# Fitting an antibody Fv to AsbD

The surface this Fv covers on AsbD, a petrobactin biosynthesis protein from Bacillales, is made of short helices and loops. It has a largely acidic stretch beside a hydrophobic patch.

Target sequence: MTRQQLIKSIYDIMENSLELQTLSSFNEDARLNEDLYMDSIMVLQLILHIELDLGISIPDEVLVPRDFKTVGTLASFLEKQQKVV

Starting Fv: VH: EVQLVESGGGLVKPGGSLKLSCAASGFTFSRHYMSWVRQTPEKRLEWVAMINHPGDEKYYPDSVKGRFTISRDNAKNTLYLQMSSLRSEDTAMYYCARVGDWGEFAYWGQGTLVTVSA VL: DIQMTQSPASQSASLGESVTITCLASQTVVILLAWYQQKPGKSPQLLIYAASYLADGVPSRFSGSGSGTKFSFKISSLQAEDFVSYYCQQSFSYLYTFGGGTKLEIK

H: and L: mark heavy- and light-chain residues, numbered sequentially along each chain; unprefixed residues are the target's. All structures and outcomes here come from computational predictions of the interface, not measurements. Each design is compared with the baseline, the best so far.

## H:H53K, L:A50Y, L:F92Y

H:His53 hydrogen-bonds to Asn33 and rests against Tyr37, L:Ala50 grazes Pro65, and L:Phe92 contacts Leu44. Once these substitutions are introduced, the predicted interaction weakens sharply. No reliable pose emerges, so the cause is unclear.

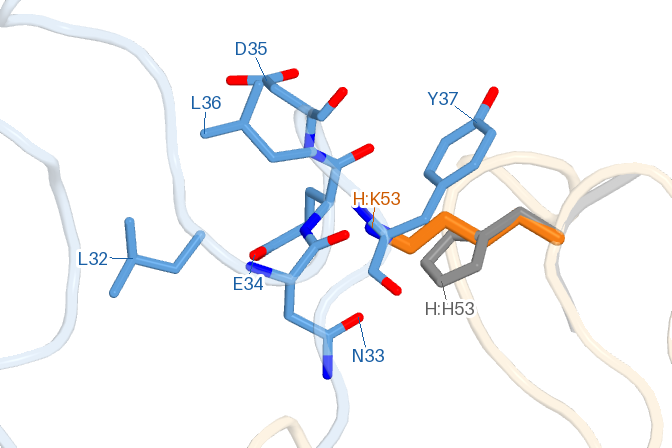
H:H53K overlaid on the baseline pose near Asn33 and Tyr37, with the old side chain gray, the new one orange and target residues blue. The close-ups each come from a single predicted structure, whose polar contacts are dashed; some don't hold up in repeat predictions, and the text doesn't count them.

## H:H53Q

H:His53, the CDR-H2 partner of Asn33 and Tyr37, is replaced alone. Summary for H:H53Q: a large predicted improvement, and the new baseline. Glutamine keeps the Tyr37 contact and the hydrogen bonds to Asn33's side chain and backbone, while H:Asp101 loses its bond to Asn33. The flexible amide may offer better geometry, though the contacts don't explain the gain.

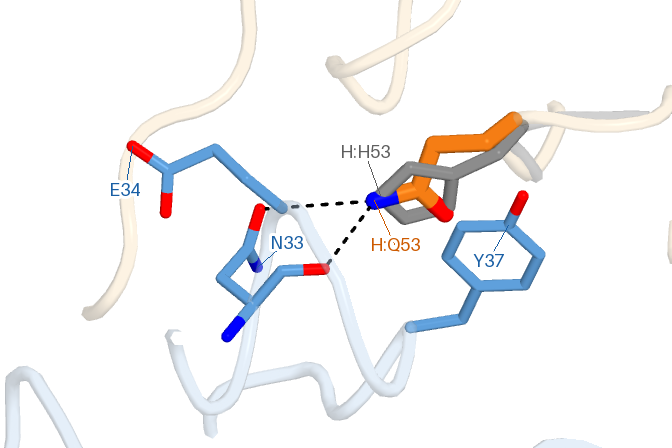
H:H53Q with Asn33, Glu34 and Tyr37.

## H:R31K, L:V30S, L:Y53W

H:Arg31 forms a salt bridge with Asp35 and touches Glu34, close to the target's like-charged Arg31. L:Val30 contacts Leu44, and L:Tyr53 covers Val64 and Pro65. The combined change badly hurts predicted binding. Without a trustworthy pose, no single substitution can be blamed.

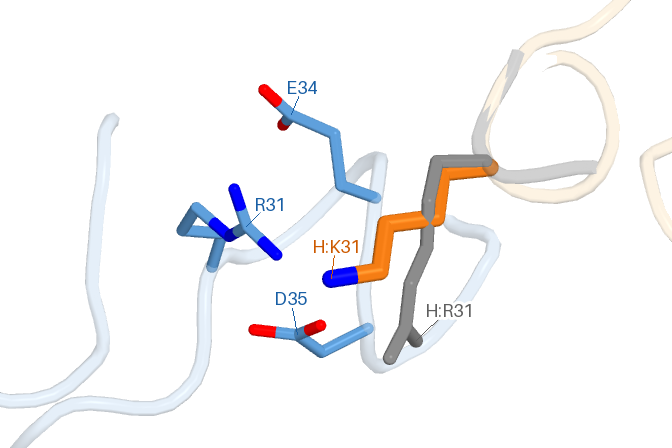
H:R31K overlaid near the target's Arg31, Glu34 and Asp35.

## H:D101W, H:W102H, H:G103Y

In CDR-H3, H:Asp101 pairs with Lys69, H:Trp102 lies against Val43, Pro65 and Phe68, and H:Gly103 brushes Ser40. Once the loop is altered, the modelled interaction weakens greatly. The pose is uncertain; losing both a salt bridge and a broad hydrophobic ring is a plausible cause.

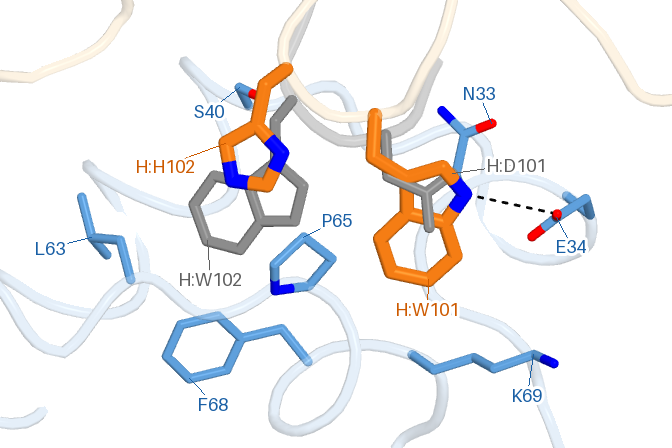
H:D101W and H:W102H with Asn33, Pro65, Phe68 and Lys69.

## H:R31Y, H:W102E, L:S91L

H:Arg31 pairs with Asp35, H:Trp102 covers the hydrophobic patch, and L:Ser91's backbone hydrogen-bonds to Ser40. Summary for this trio: a major predicted setback. No dependable pose results, but glutamate's charge probably suits Val43 and Phe68 poorly.

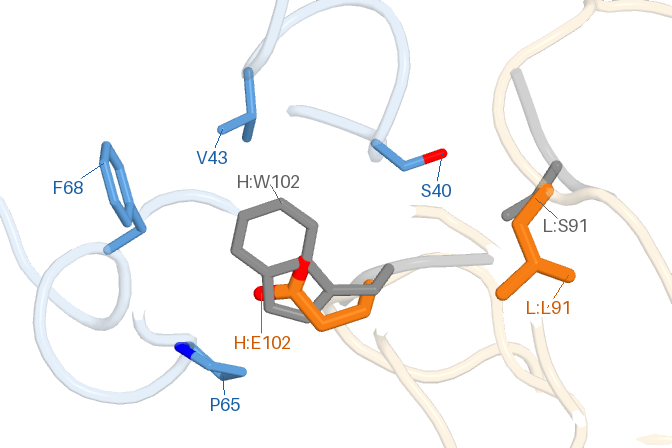
H:W102E and L:S91L overlaid near Ser40, Val43, Pro65 and Phe68.

## H:Y33F

H:Tyr33, in CDR-H1, sits against Tyr37 and Asp39 and hydrogen-bonds to Tyr37's backbone. The H:Y33F change is about neutral for predicted binding and isn't kept. Phenylalanine loses the hydrogen bond but retains the packing, and L:Val30 now reaches Asp60. The hydroxyl appears dispensable.

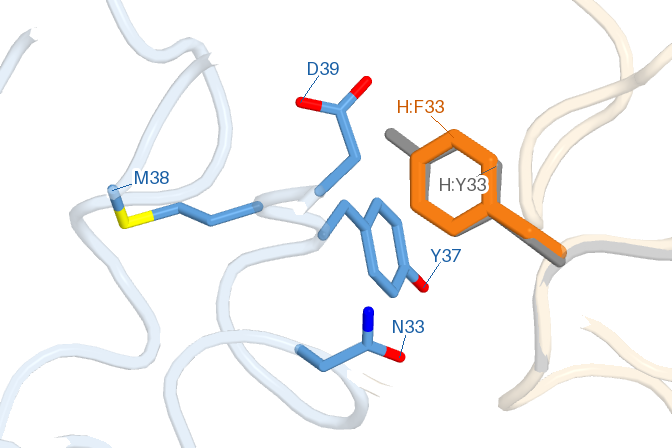
H:Y33F with Asn33, Tyr37, Met38 and Asp39.

## H:P54D, L:S91F, L:S93R

H:Pro54 contacts Tyr37, L:Ser91 bonds to Ser40, and L:Ser93 skims Ile41. Once these substitutions are in, the computed interaction weakens markedly. The Fv docks differently: L:Phe91 meets Ile41, L:Arg93 reaches Gln45 and His49, and H:Asp54 has no stable partner. The new contacts apparently cannot replace the old arrangement.

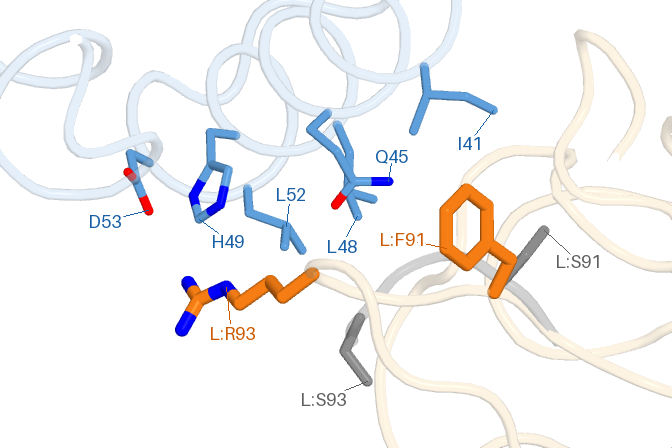
L:S93R and L:S91F near Ile41, Gln45 and His49, with the old binder overlaid on the new pose.

## H:R31Y, H:D101Y, H:W102L

H:Arg31 and H:Asp101 form salt bridges to Asp35 and Lys69, while H:Trp102 spans Val43, Pro65 and Phe68. Summary for this set: a large predicted setback. The pose is unresolved, perhaps because both charge pairs go and leucine covers less surface than tryptophan.

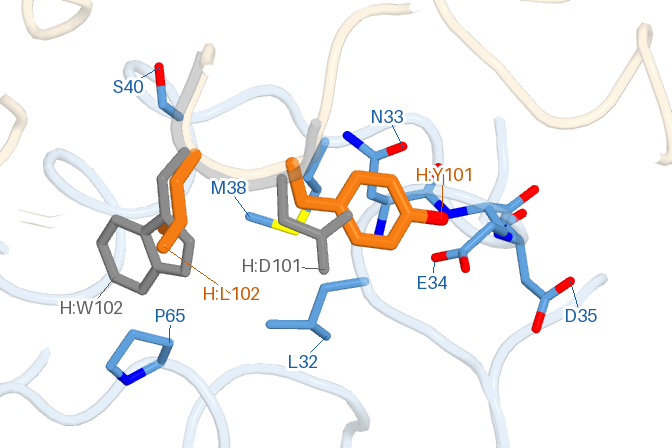
H:D101Y and H:W102L overlaid near Asn33, Glu34, Ser40 and Pro65.

## H:Y33K, L:Y53F, L:Y94M

H:Tyr33 contacts Tyr37 and Asp39, L:Tyr53 covers Val64 and Pro65, and L:Tyr94 hydrogen-bonds to Asp39 and touches Ile41. This change hurts modelled binding considerably. H:Lys33 gains a salt bridge to Asp39 but leaves Tyr37, L:Met94 only touches Asp39, and L:Phe53 keeps the old contacts. The added charge pair seemingly cannot make up for two lost rings and their hydrogen bonds.

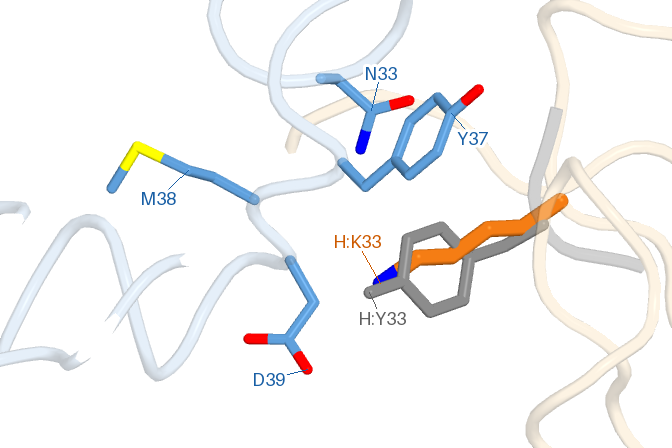
H:Y33K with Tyr37, Met38 and Asp39.

## H:R31K

H:Arg31, which touches Glu34 and pairs with Asp35, is replaced alone. Once lysine is introduced, the predicted interaction persists essentially unaltered, and the baseline stays. The contacts are the same, suggesting that either positive side chain serves.

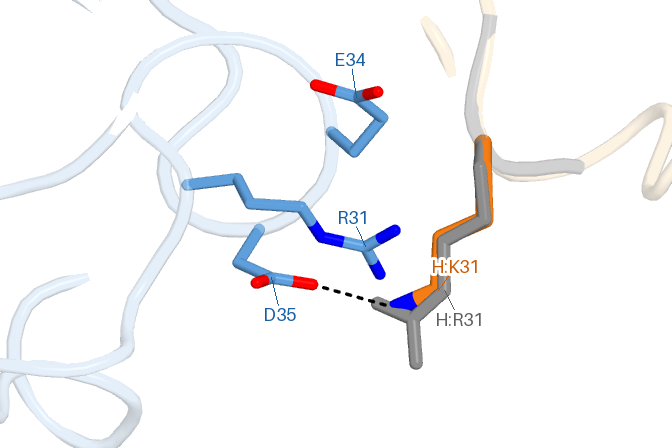
H:R31K with the target's Arg31, Glu34 and Asp35.

## H:Y33I, L:I31Y, L:Y53M

H:Tyr33 lies against Tyr37 and Asp39, L:Ile31 against Leu63, and L:Tyr53 against Val64 and Pro65. Summary for these three: a severe predicted setback. There is no credible pose, though losing two flat aromatic faces may contribute.

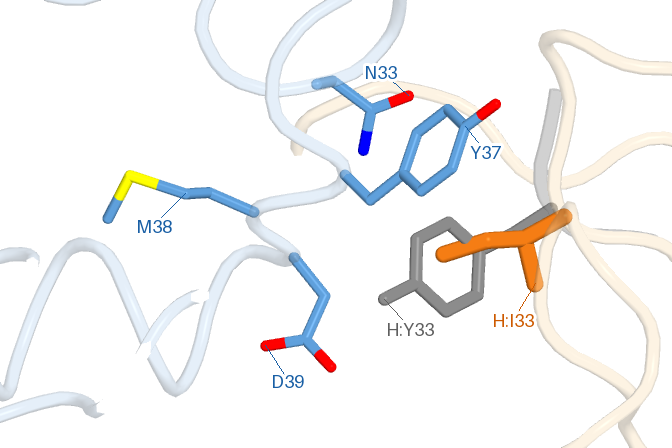
H:Y33I with Asn33, Tyr37 and Asp39.

## H:R31K, H:P54Y, L:I31H

H:Arg31 pairs with Asp35, H:Pro54 touches Tyr37, and L:Ile31 touches Leu63. The change greatly hurts computed binding, and the pose is unreliable. Since H:R31K alone is neutral, suspicion falls on losing the rigid proline, the nonpolar isoleucine, or both.

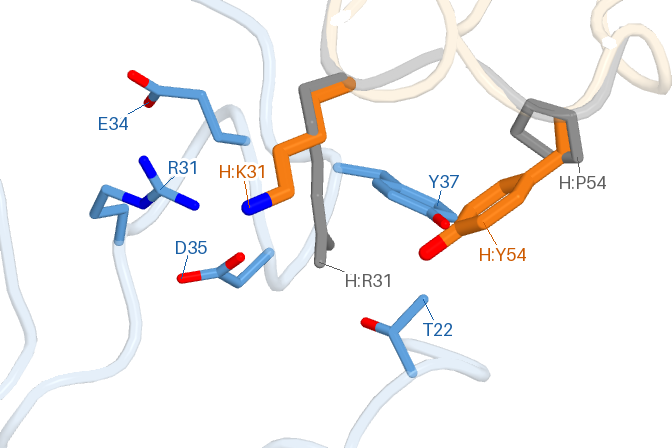
H:R31K and H:P54Y overlaid near Glu34, Asp35 and Tyr37.

## H:Y33F, L:V30S, L:Y96F

H:Tyr33 contacts Tyr37 and Asp39, L:Val30 contacts Leu44, and L:Tyr96 has no consistent partner. Once these substitutions are introduced, the predicted interaction strengthens, and all three join the baseline. H:Phe33 additionally touches Asn33 and Met38, L:Ser30 hydrogen-bonds to Asp60, and L:Phe96 meets Ile41, although L:Tyr94 loses its packing against Asp39. H:Y33F alone is neutral, so the new polar and hydrophobic light-chain pairings probably contribute.

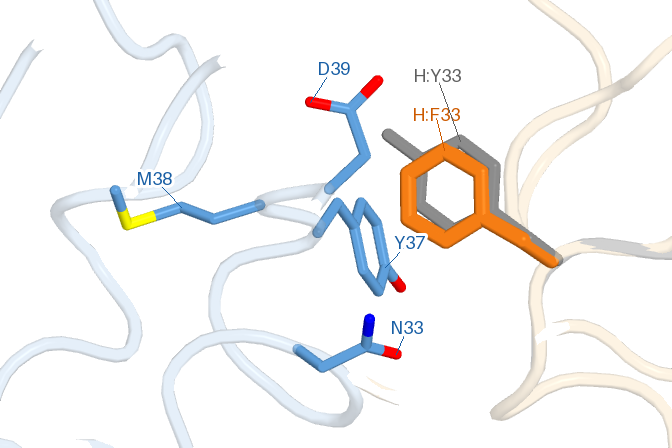
H:Y33F with Asn33, Tyr37, Met38 and Asp39.

## H:R31V, H:H32S, L:F96L

H:Arg31 pairs with Asp35, H:His32 grazes Glu34, and L:Phe96 contacts Ile41. Summary for this group: a big predicted setback. H:Val31 touches Glu34 but cannot form the salt bridge, neither H:Ser32 nor L:Leu96 holds a contact, and H:Phe33 loses Asn33, Tyr37 and Met38. The smaller side chains seem to loosen the fit.

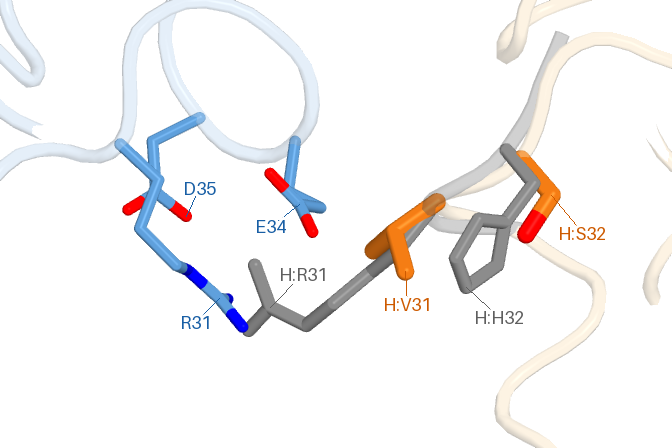
H:R31V and H:H32S with the target's Arg31, Glu34 and Asp35.

## H:R31K, L:Y53W, L:F92A

H:Arg31 pairs with Asp35, L:Tyr53 covers Val64 and Pro65, and L:Phe92 contacts Leu44. The change helps predicted binding and becomes the baseline. H:Lys31 and L:Trp53 keep their predecessors' partners, while L:Ala92 only skims Ile41 and Leu44. L:Ser67 now touches Asp60 and L:Tyr94 again packs against Asp39, but H:Gln53 loses its bond to Asn33's side chain.

A broader ring at L:53 and less bulk at L:92 may let the light chain settle, though neither is tested alone. This baseline contains H:R31K, L:V30S and L:Y53W, which together fare badly on an earlier background, so context appears to matter.

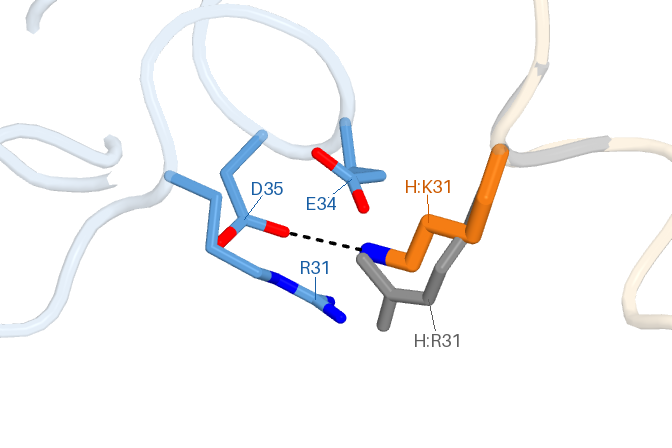
H:R31K with the target's Arg31, Glu34 and Asp35.

## H:F33L, H:G103R, L:S91Q

H:Phe33 contacts Asn33, Tyr37, Met38 and Asp39, while H:Gly103 and L:Ser91 both sit by Ser40. Once these substitutions are made, the modelled interaction weakens steeply. No convincing pose forms; losing the ring or crowding Ser40 could be responsible.

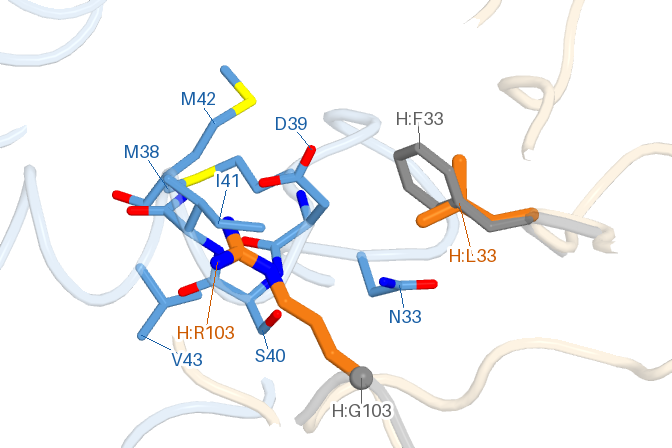
H:F33L and H:G103R overlaid near Asn33, Met38, Asp39 and Ser40.

## What this surface asks of a binder

The best design carries H:R31K, H:Y33F, H:H53Q, L:V30S, L:Y53W, L:F92A and L:Y96F. It is predicted to bind far better than the starting Fv, with a confidently modelled interface.

Final Fv: VH: EVQLVESGGGLVKPGGSLKLSCAASGFTFSKHFMSWVRQTPEKRLEWVAMINQPGDEKYYPDSVKGRFTISRDNAKNTLYLQMSSLRSEDTAMYYCARVGDWGEFAYWGQGTLVTVSA VL: DIQMTQSPASQSASLGESVTITCLASQTVSILLAWYQQKPGKSPQLLIYAASWLADGVPSRFSGSGSGTKFSFKISSLQAEDFVSYYCQQSASYLFTFGGGTKLEIK

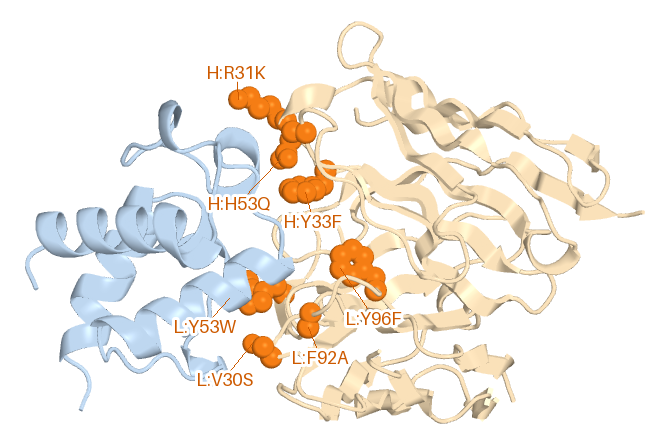
The final complex, with the target pale blue, the binder pale orange and side chains that differ from the start as orange spheres.

On the polar side, the predictions favor lysine or arginine at H:31 for Asp35, an aromatic ring at H:33 along Tyr37 to Asp39, and glutamine at H:53 beside Asn33, the only substitution to help on its own. The best design also uses H:Asp101 for Lys69, L:Ser30 for Asp60 and L:Tyr94 for Asp39.

On the hydrophobic side, they favor H:Trp102 against Val43, Pro65 and Phe68, a large ring at L:53 over Val64 and Pro65, L:Phe96 against Ile41, and aliphatic L:Ile31 and L:Leu32 against Leu63 and Leu44.

They argue against removing the salt bridges, replacing H:Trp102 or H:Pro54, dropping the ring at H:33, and enlarging H:Gly103 or L:Ser91 near Ser40. All these warnings come from combined substitutions, so each position's share is uncertain.